# Design review of a minibinder against (5-formylfuran-3-yl)methyl phosphate synthase

The starting design was a helical minibinder of 82 residues that could not be placed reliably on its target, (5-formylfuran-3-yl)methyl phosphate synthase. All structures and outcomes described here were computed predictions, and real binding may differ.

Target sequence: MKLMISVRDEQEAAAALAGGADIIDVKNPAEGSLGAGRPETISAIVRTVRGATPVSASIGDVPNLPGTVALAGLGAATCGVRFVKVGLLGARTGAEAANLLDAVSGALRMANGTVGLVACVYADAALVGSVDPLELPGAAAPFVEGCLIDTAIKDGRTLFQCLPEETITRFIQQCHDRELFCALAGSLQQADLSKALALGADIVGVRTAACEGGQRSGSISTTLVERLKNRVQGVE

Starting binder sequence: SLRPLTEEERRAVEEVLRAVREGKKTPREIVASVSPEILLSDPFLKELSKRLRELYRREGIDTWEAQVAFRQAHRALKEAAA

In silico complex, binder last:
Amino acid sequence: MKLMISVRDEQEAAAALAGGADIIDVKNPAEGSLGAGRPETISAIVRTVRGATPVSASIGDVPNLPGTVALAGLGAATCGVRFVKVGLLGARTGAEAANLLDAVSGALRMANGTVGLVACVYADAALVGSVDPLELPGAAAPFVEGCLIDTAIKDGRTLFQCLPEETITRFIQQCHDRELFCALAGSLQQADLSKALALGADIVGVRTAACEGGQRSGSISTTLVERLKNRVQGVE
Amino acid sequence: SLRPLTEEERRAVEEVLRAVREGKKTPREIVASVSPEILLSDPFLKELSKRLRELYRREGIDTWEAQVAFRQAHRALKEAAA
């Protein structure tokens, strides 16, 4: 299982990399769960990582505005990232999700055919009125390299507190049946990583558990990233 | 449920896994070593993807770019045949 660490800037990217992160993910926590970083910040992180790991960039918890979202994807794709992640907040159905993903996928091919798309949905979709996670893998399959579940509301609840393990297992299976990778996020703690591994997730995404003081607003700690890496390798 | 693999498909899965373990070829070079007929096979892609994930989980070998490369080749051949 690969460890993805969400970072705000190049200092955090360097700390996460030194701690053994397998993927460096660029987020802006001030703009939401999958908040977009500025292009200059994304580019600075890509340069700091220097190809040691893949870099992903979030482009927002997006409205159902395919043209606007596709332009955001195009912008992120020019920054040298391996993946663009789109938070499908404004998609209420699998069909609306597919339409957004089609638009973004087209924009990524126009910019650089090697940039992969990741479709992100929410464990708490029912609370925010977005597409059910189990509707996503089938709808996304033509357009993406993988799918991710996160939490939309950052109120301290984890992925596993928002969705039953049976639902998460079905999501992973639906992704794998379509030859997609599956990533799990949503305020995960060290103990949750062992569960994610046991369920067969390909990637686990973390920020808060890697931050000093256990706060999402804190700085990424190399030591905490090292502890998380040991957990995903089964050294605990 | 997909059909069982042919002998040729099974052999191709094992050769891809060996090449990935050896780490001497790029994913693109490994894909190029597999015939288009086998690359088009849905049972082949499904079994190979499963085995590549297992290889990563059990042995720690990074198989990610190989999984992507085979899926992209399969999609490209499917689109060309349509």

Each replacement was made in the best binder so far, called the template.

## Y56M and R75Q

The first design replaced the binder's Tyr56 in helix 4 and Arg75 in helix 5, neither of which had assignable contacts. It was a better predicted binder and became the template. Met56 grazed target Lys2 and Asp202, while Gln75 found no lasting partner. This design alone could not show which replacement mattered.

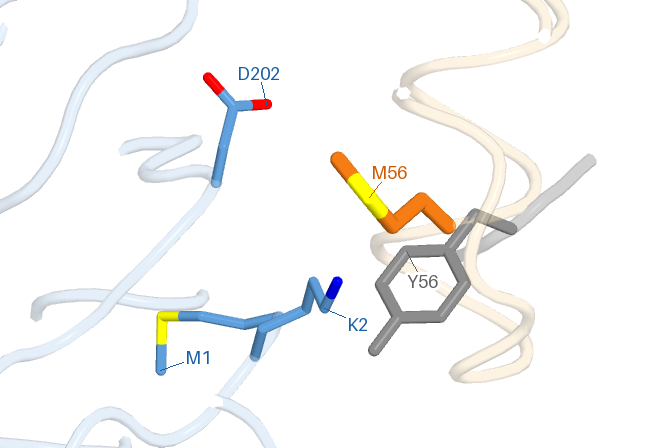
Y56M with target Met1, Lys2 and Asp202, showing the old side chain in gray, the new one in orange and target residues in blue. Only one of the repeated predictions is pictured each time, with dashes for its possible hydrogen bonds; the text follows the consensus of the predictions, so the two can differ.

## Q75R alongside Met56

Binder Gln75, which had no regular contact with the target, was returned to arginine. The modelled interaction got weaker, so glutamine stayed. The binder again lacked a reliable placement, suggesting that Met56 was insufficient alone and that R75Q had contributed to the earlier gain.

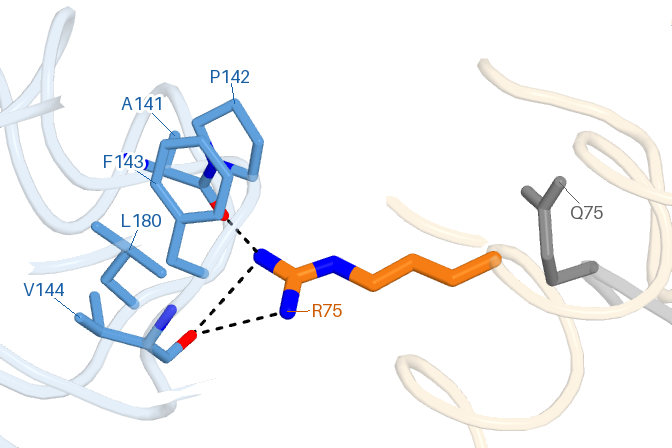
Q75R with target Ala141, Pro142, Phe143, Val144 and Leu180.

## K46R and R57D

Binder Lys46 and Arg57 in helix 4, hydrogen bonded to the backbones of target Asp177 and Leu197 respectively, were replaced together. Predicted affinity fell sharply, and neither change was kept. No dependable binding position emerged. Aspartate cannot donate a side-chain hydrogen bond to a backbone carbonyl as arginine can, but the bulkier Arg46 could also have been responsible.

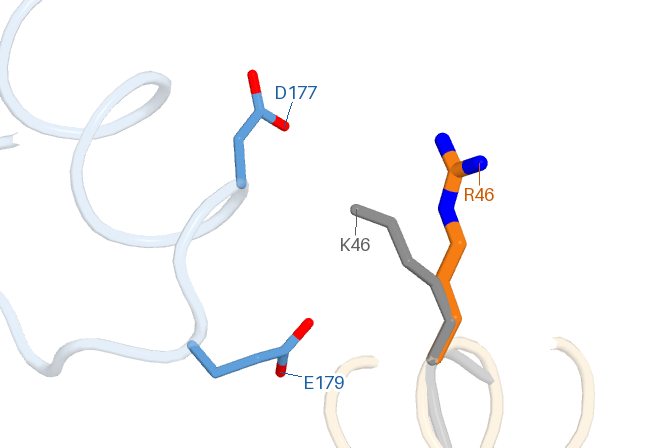
K46R overlaid on the template's pose, with target Asp177 and Glu179.

## R71K

In helix 5, binder Arg71 hydrogen bonded to the backbone of target Glu179. Replacing it with lysine strengthened the modelled interaction, and this design became the template. Lys71 bonded to the backbone of target Val144 and rested against Glu179, spanning two loops. Binder Val68 also met target Glu145, while binder Trp64 lost contact with target Leu180. The smaller charged tip probably fitted better between the loops.

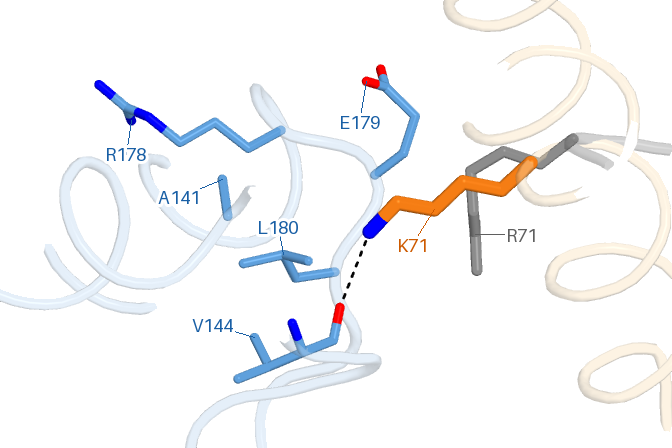
R71K with target Ala141, Val144, Arg178, Glu179 and Leu180.

## Q75R alongside Lys71

Binder Gln75, still without a consistent partner, was changed to arginine in the new template. The result was a poorer predicted binder and was set aside. Arg75 did form a hydrogen bond to the backbone of target Pro142, so the contacts did not explain the loss.

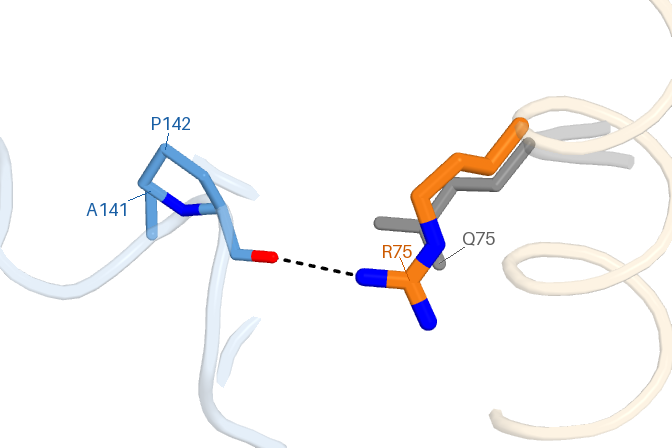
Q75R with target Ala141 and Pro142.

## S49P

Proline replaced binder Ser49, a helix 4 residue that only brushed target Glu179. The modelled interaction became much weaker, and serine was retained. The binder could no longer be positioned with confidence. Proline lacks the backbone amide hydrogen that a helix relies on and may have distorted helix 4, although simple crowding was also possible.

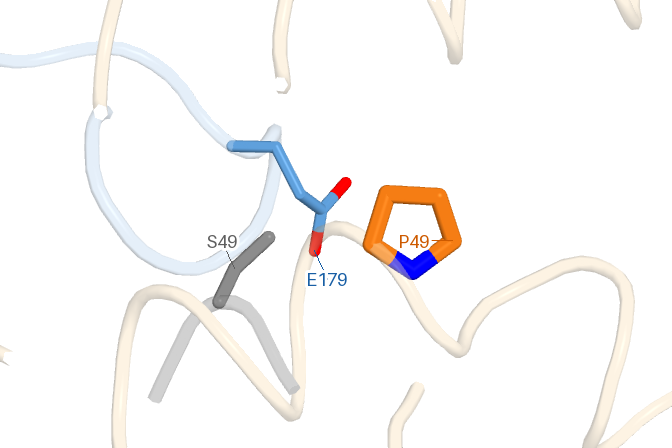
S49P overlaid on the template's pose, with target Glu179.

## L45F

Binder Leu45 in helix 4 lay against target Glu179 and was replaced with phenylalanine. This was expected to reduce affinity and was not carried forward. Phe45 still touched Glu179, but binder Lys71 traded its packing there for a backbone hydrogen bond. Binder Glu65 lost its salt bridge to target Arg82, and binder Val68 left target Glu145. The rigid ring may have shifted the binder at the expense of helix 5.

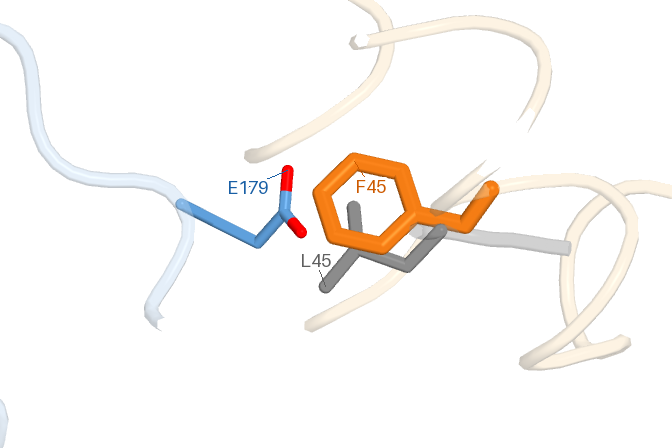
L45F with target Glu179.

## K71Q

Glutamine took the place of binder Lys71, which had linked the backbone of target Val144 with Glu179. This design was a far poorer predicted binder, so lysine remained. Its placement was uncertain. Glutamine can also donate hydrogen bonds, which suggested that the position depended on positive charge or a longer reach.

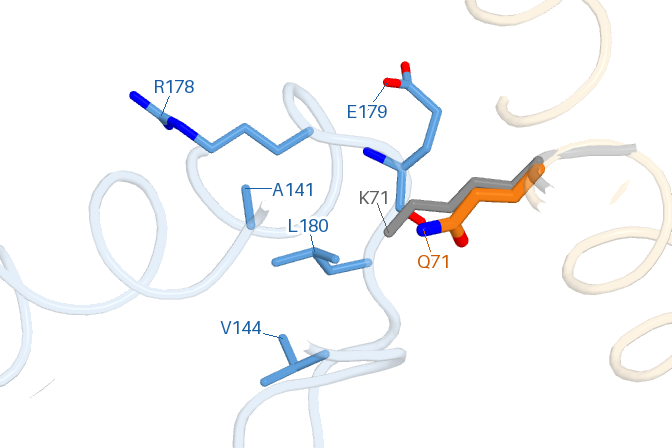
K71Q overlaid on the template's pose, with target Ala141, Val144, Arg178, Glu179 and Leu180.

## S49R

Binder Ser49, in light contact with target Glu179, was next replaced with arginine. A large drop in predicted affinity followed, leaving the template unchanged. Despite the prospect of pairing opposite charges, no reliable complex formed in the prediction. Together with the proline result, this suggested a need for a small residue compatible with a helix.

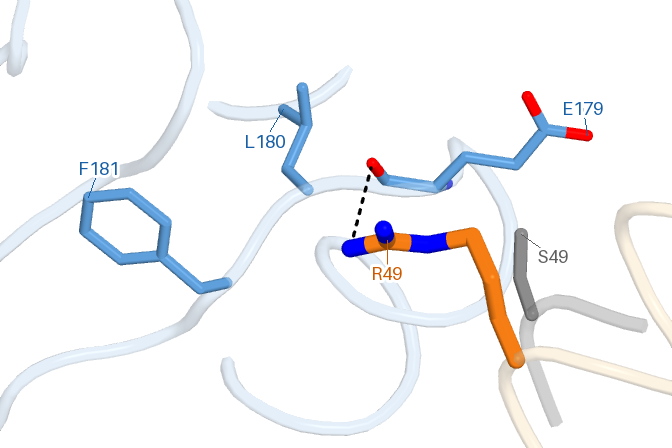
S49R with target Glu179, Leu180 and Phe181.

## E65V

Binder Glu65 in helix 5 formed a salt bridge with Arg82 in a target loop. With valine there, the modelled interaction got far weaker, and the design was dropped. It had no well-defined position on the target. Losing the charge pair was a likely cause, perhaps compounded by the low helix propensity of a beta-branched residue.

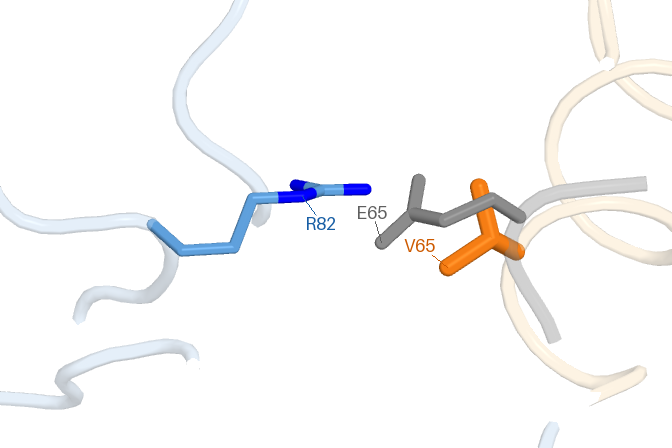
E65V with target Arg82.

## R57T and K71H

This design replaced binder Arg57, then skimming target Leu197 and Gly200, and binder Lys71, which engaged target Val144 and Glu179. The pair was expected to reduce affinity greatly and was discarded. The binder's location became unclear. Histidine is shorter than lysine and mostly neutral, so the result was consistent with K71Q, but the effect of Thr57 could not be separated.

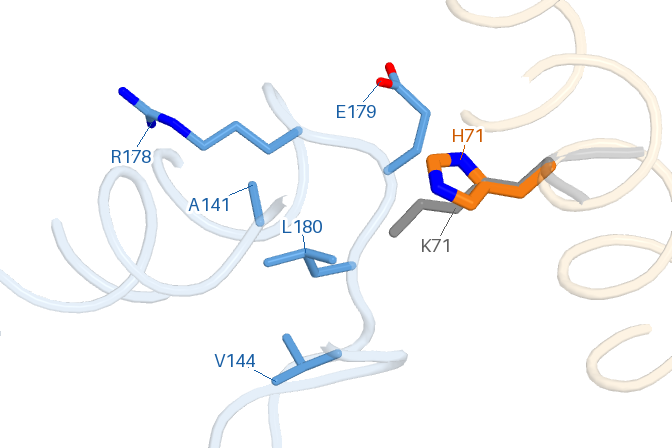
K71H overlaid on the template's pose, with target Ala141, Val144, Arg178, Glu179 and Leu180.

## W64L

Binder Trp64 in helix 5 hydrogen bonded to target Glu145 and pressed against both that residue and target Phe181. Replacement with leucine gave a much better predicted binder, which became the template. Leu64 kept only the Phe181 contact. However, binder Val68 now reached Phe181 too, and binder Met56 settled against target Lys2 and Asp202. Removing the bulky indole probably let neighboring residues seat more closely, outweighing the lost hydrogen bond.

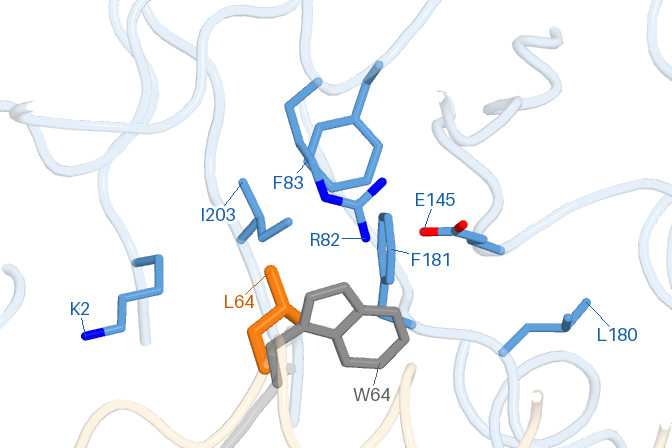
W64L with target Lys2, Arg82, Phe83, Glu145, Leu180, Phe181 and Ile203.

## L45H

Binder Leu45, still resting on target Glu179, was changed to histidine. Predicted affinity was essentially unchanged, and the template kept leucine. Binder His45 and His74 both touched and hydrogen bonded to Glu179, and binder Gln75 bonded to the backbone of target Pro142. Meanwhile, Glu179 lost its salt bridges with binder Lys46 and Arg53 and its hydrogen bond with binder Ser49. The exchange of polar partners apparently balanced out.

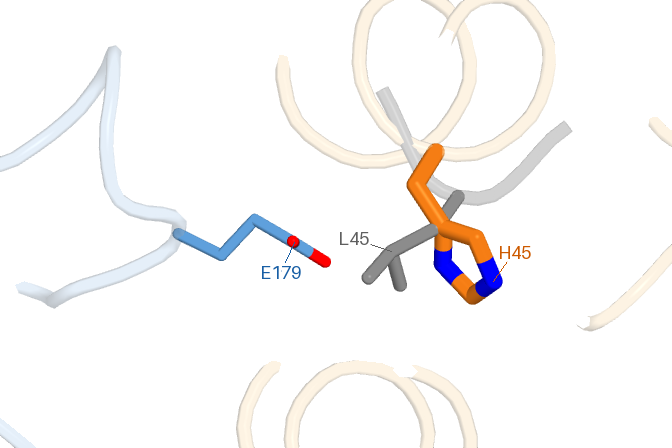
L45H with target Glu179.

## E65L

Leucine replaced binder Glu65, the salt-bridge partner of target Arg82. The modelled interaction weakened, so glutamate was kept. Leu65 lay against Arg82, binder Leu64 reached target Ile203, and binder Lys71 bonded to the backbone of target Arg178. As with valine, a nonpolar side chain seemed unable to make up for the missing charge pair.

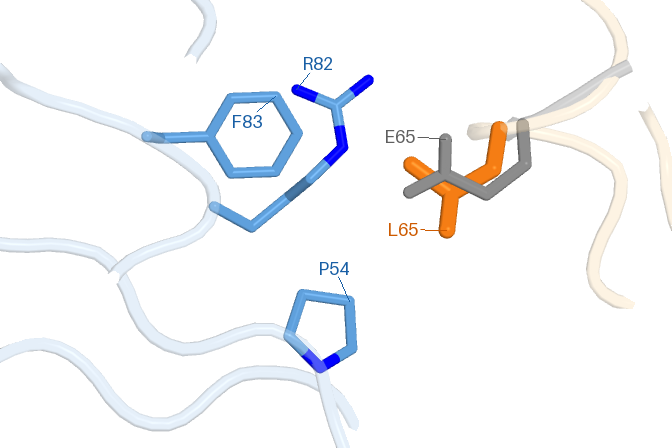
E65L with target Pro54, Arg82 and Phe83.

## Q75R alongside Leu64 and Lys71

Binder Gln75 had no persistent target contact in this template either, and was again replaced with arginine. The change was expected to enhance affinity and was carried forward. Arg75 hydrogen bonded to the backbones of target Ala141, Pro142 and Val144, lay along Pro142 and Phe143, and formed a salt bridge with Glu145.

Binder Leu64 and Glu65 gained packing against target Ile203 and Arg82, respectively. At target Glu179, binder Ser49 swapped a hydrogen bond for packing, while binder Arg53 lost its salt bridge and binder Lys71 its packing. Only W64L distinguished this design from the previous Q75R design, so the smaller residue at position 64 probably allowed a seating in which arginine could engage the loop fully.

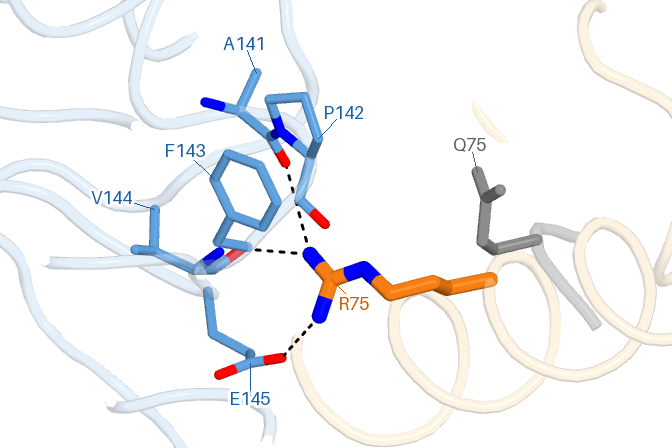
Q75R with target Ala141, Pro142, Phe143, Val144 and Glu145.

## R75W

Tryptophan replaced binder Arg75, which had engaged the target from Ala141 through Glu145. This made a far poorer predicted binder, and arginine stayed. Trp75 found no stable contact. Binder Lys71 moved from the backbone of target Arg178 back to Val144 and Glu179, and binder Gln72 switched its hydrogen bond from the backbone of target Thr114 to Glu145. The neutral ring presumably could not reproduce arginine's charge and spread of hydrogen bond donors.

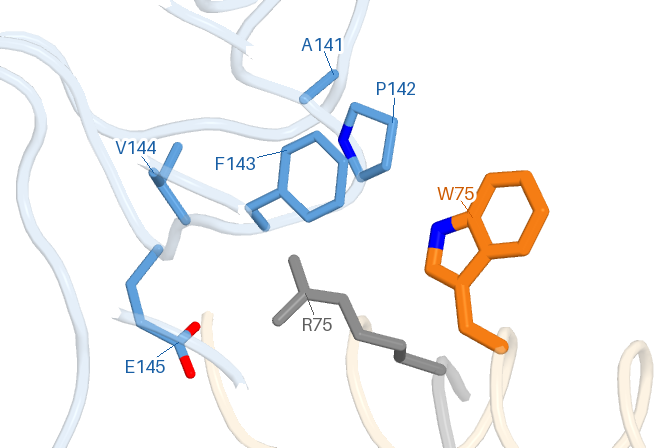
R75W with target Ala141, Pro142, Phe143, Val144 and Glu145.

## The final design: Y56M, W64L and R71K

The best design carried Y56M, W64L and R71K, with the original Arg75 restored. It was a far better predicted binder than the start and sat confidently on the target through helices 4 and 5.

Final binder sequence: SLRPLTEEERRAVEEVLRAVREGKKTPREIVASVSPEILLSDPFLKELSKRLRELMRREGIDTLEAQVAFKQAHRALKEAAA

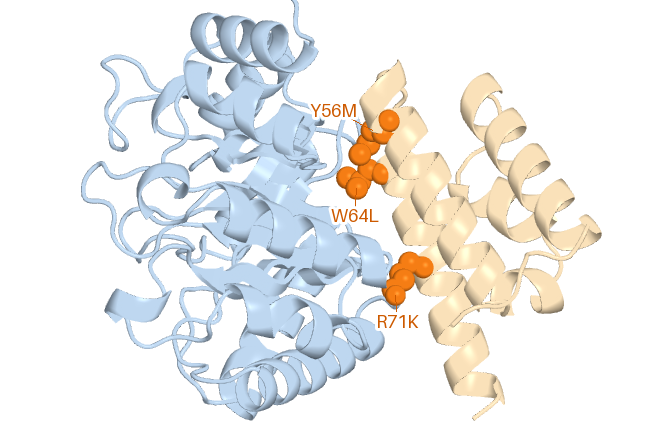
The final complex, with the target in pale blue, the binder in pale orange and side chains that differ from the start as orange spheres.

## What the predictions favored

On binder helix 5, the predictions favored modestly sized nonpolar residues facing the target's strands. Leu64, preferred to tryptophan, covered target Phe181 and Ile203, while binder Val68 met target Phe83, Phe181 and nearby Glu145. Around this patch, charged side chains suited the target's loops and helix ends. Binder Glu65 paired with target Arg82, binder Lys71 bonded to the backbone of target Arg178, and binder Arg75 engaged target Ala141 through Glu145. Lysine outperformed both arginine and glutamine at position 71, and arginine beat glutamine at position 75 only once Leu64 was present.

On helix 4, binder Leu45, Lys46 and the small Ser49 surrounded target Glu179. Binder Arg53 leaned on target His176, binder Met56 on target Lys2 and Asp202, and binder Arg57 bonded to the backbone of target Leu197. The evidence for binder positions 46, 53, 56, 57 and 68 was less direct, since none was changed alone in a template.

The predictions disfavored proline or arginine at binder position 49, phenylalanine at 45, nonpolar residues at 65, loss of charge at 71, and tryptophan at 64 or 75. Overall, they favored compact nonpolar packing bordered by well-placed charges, with the value of a polar contact depending on how the rest of the binder sat.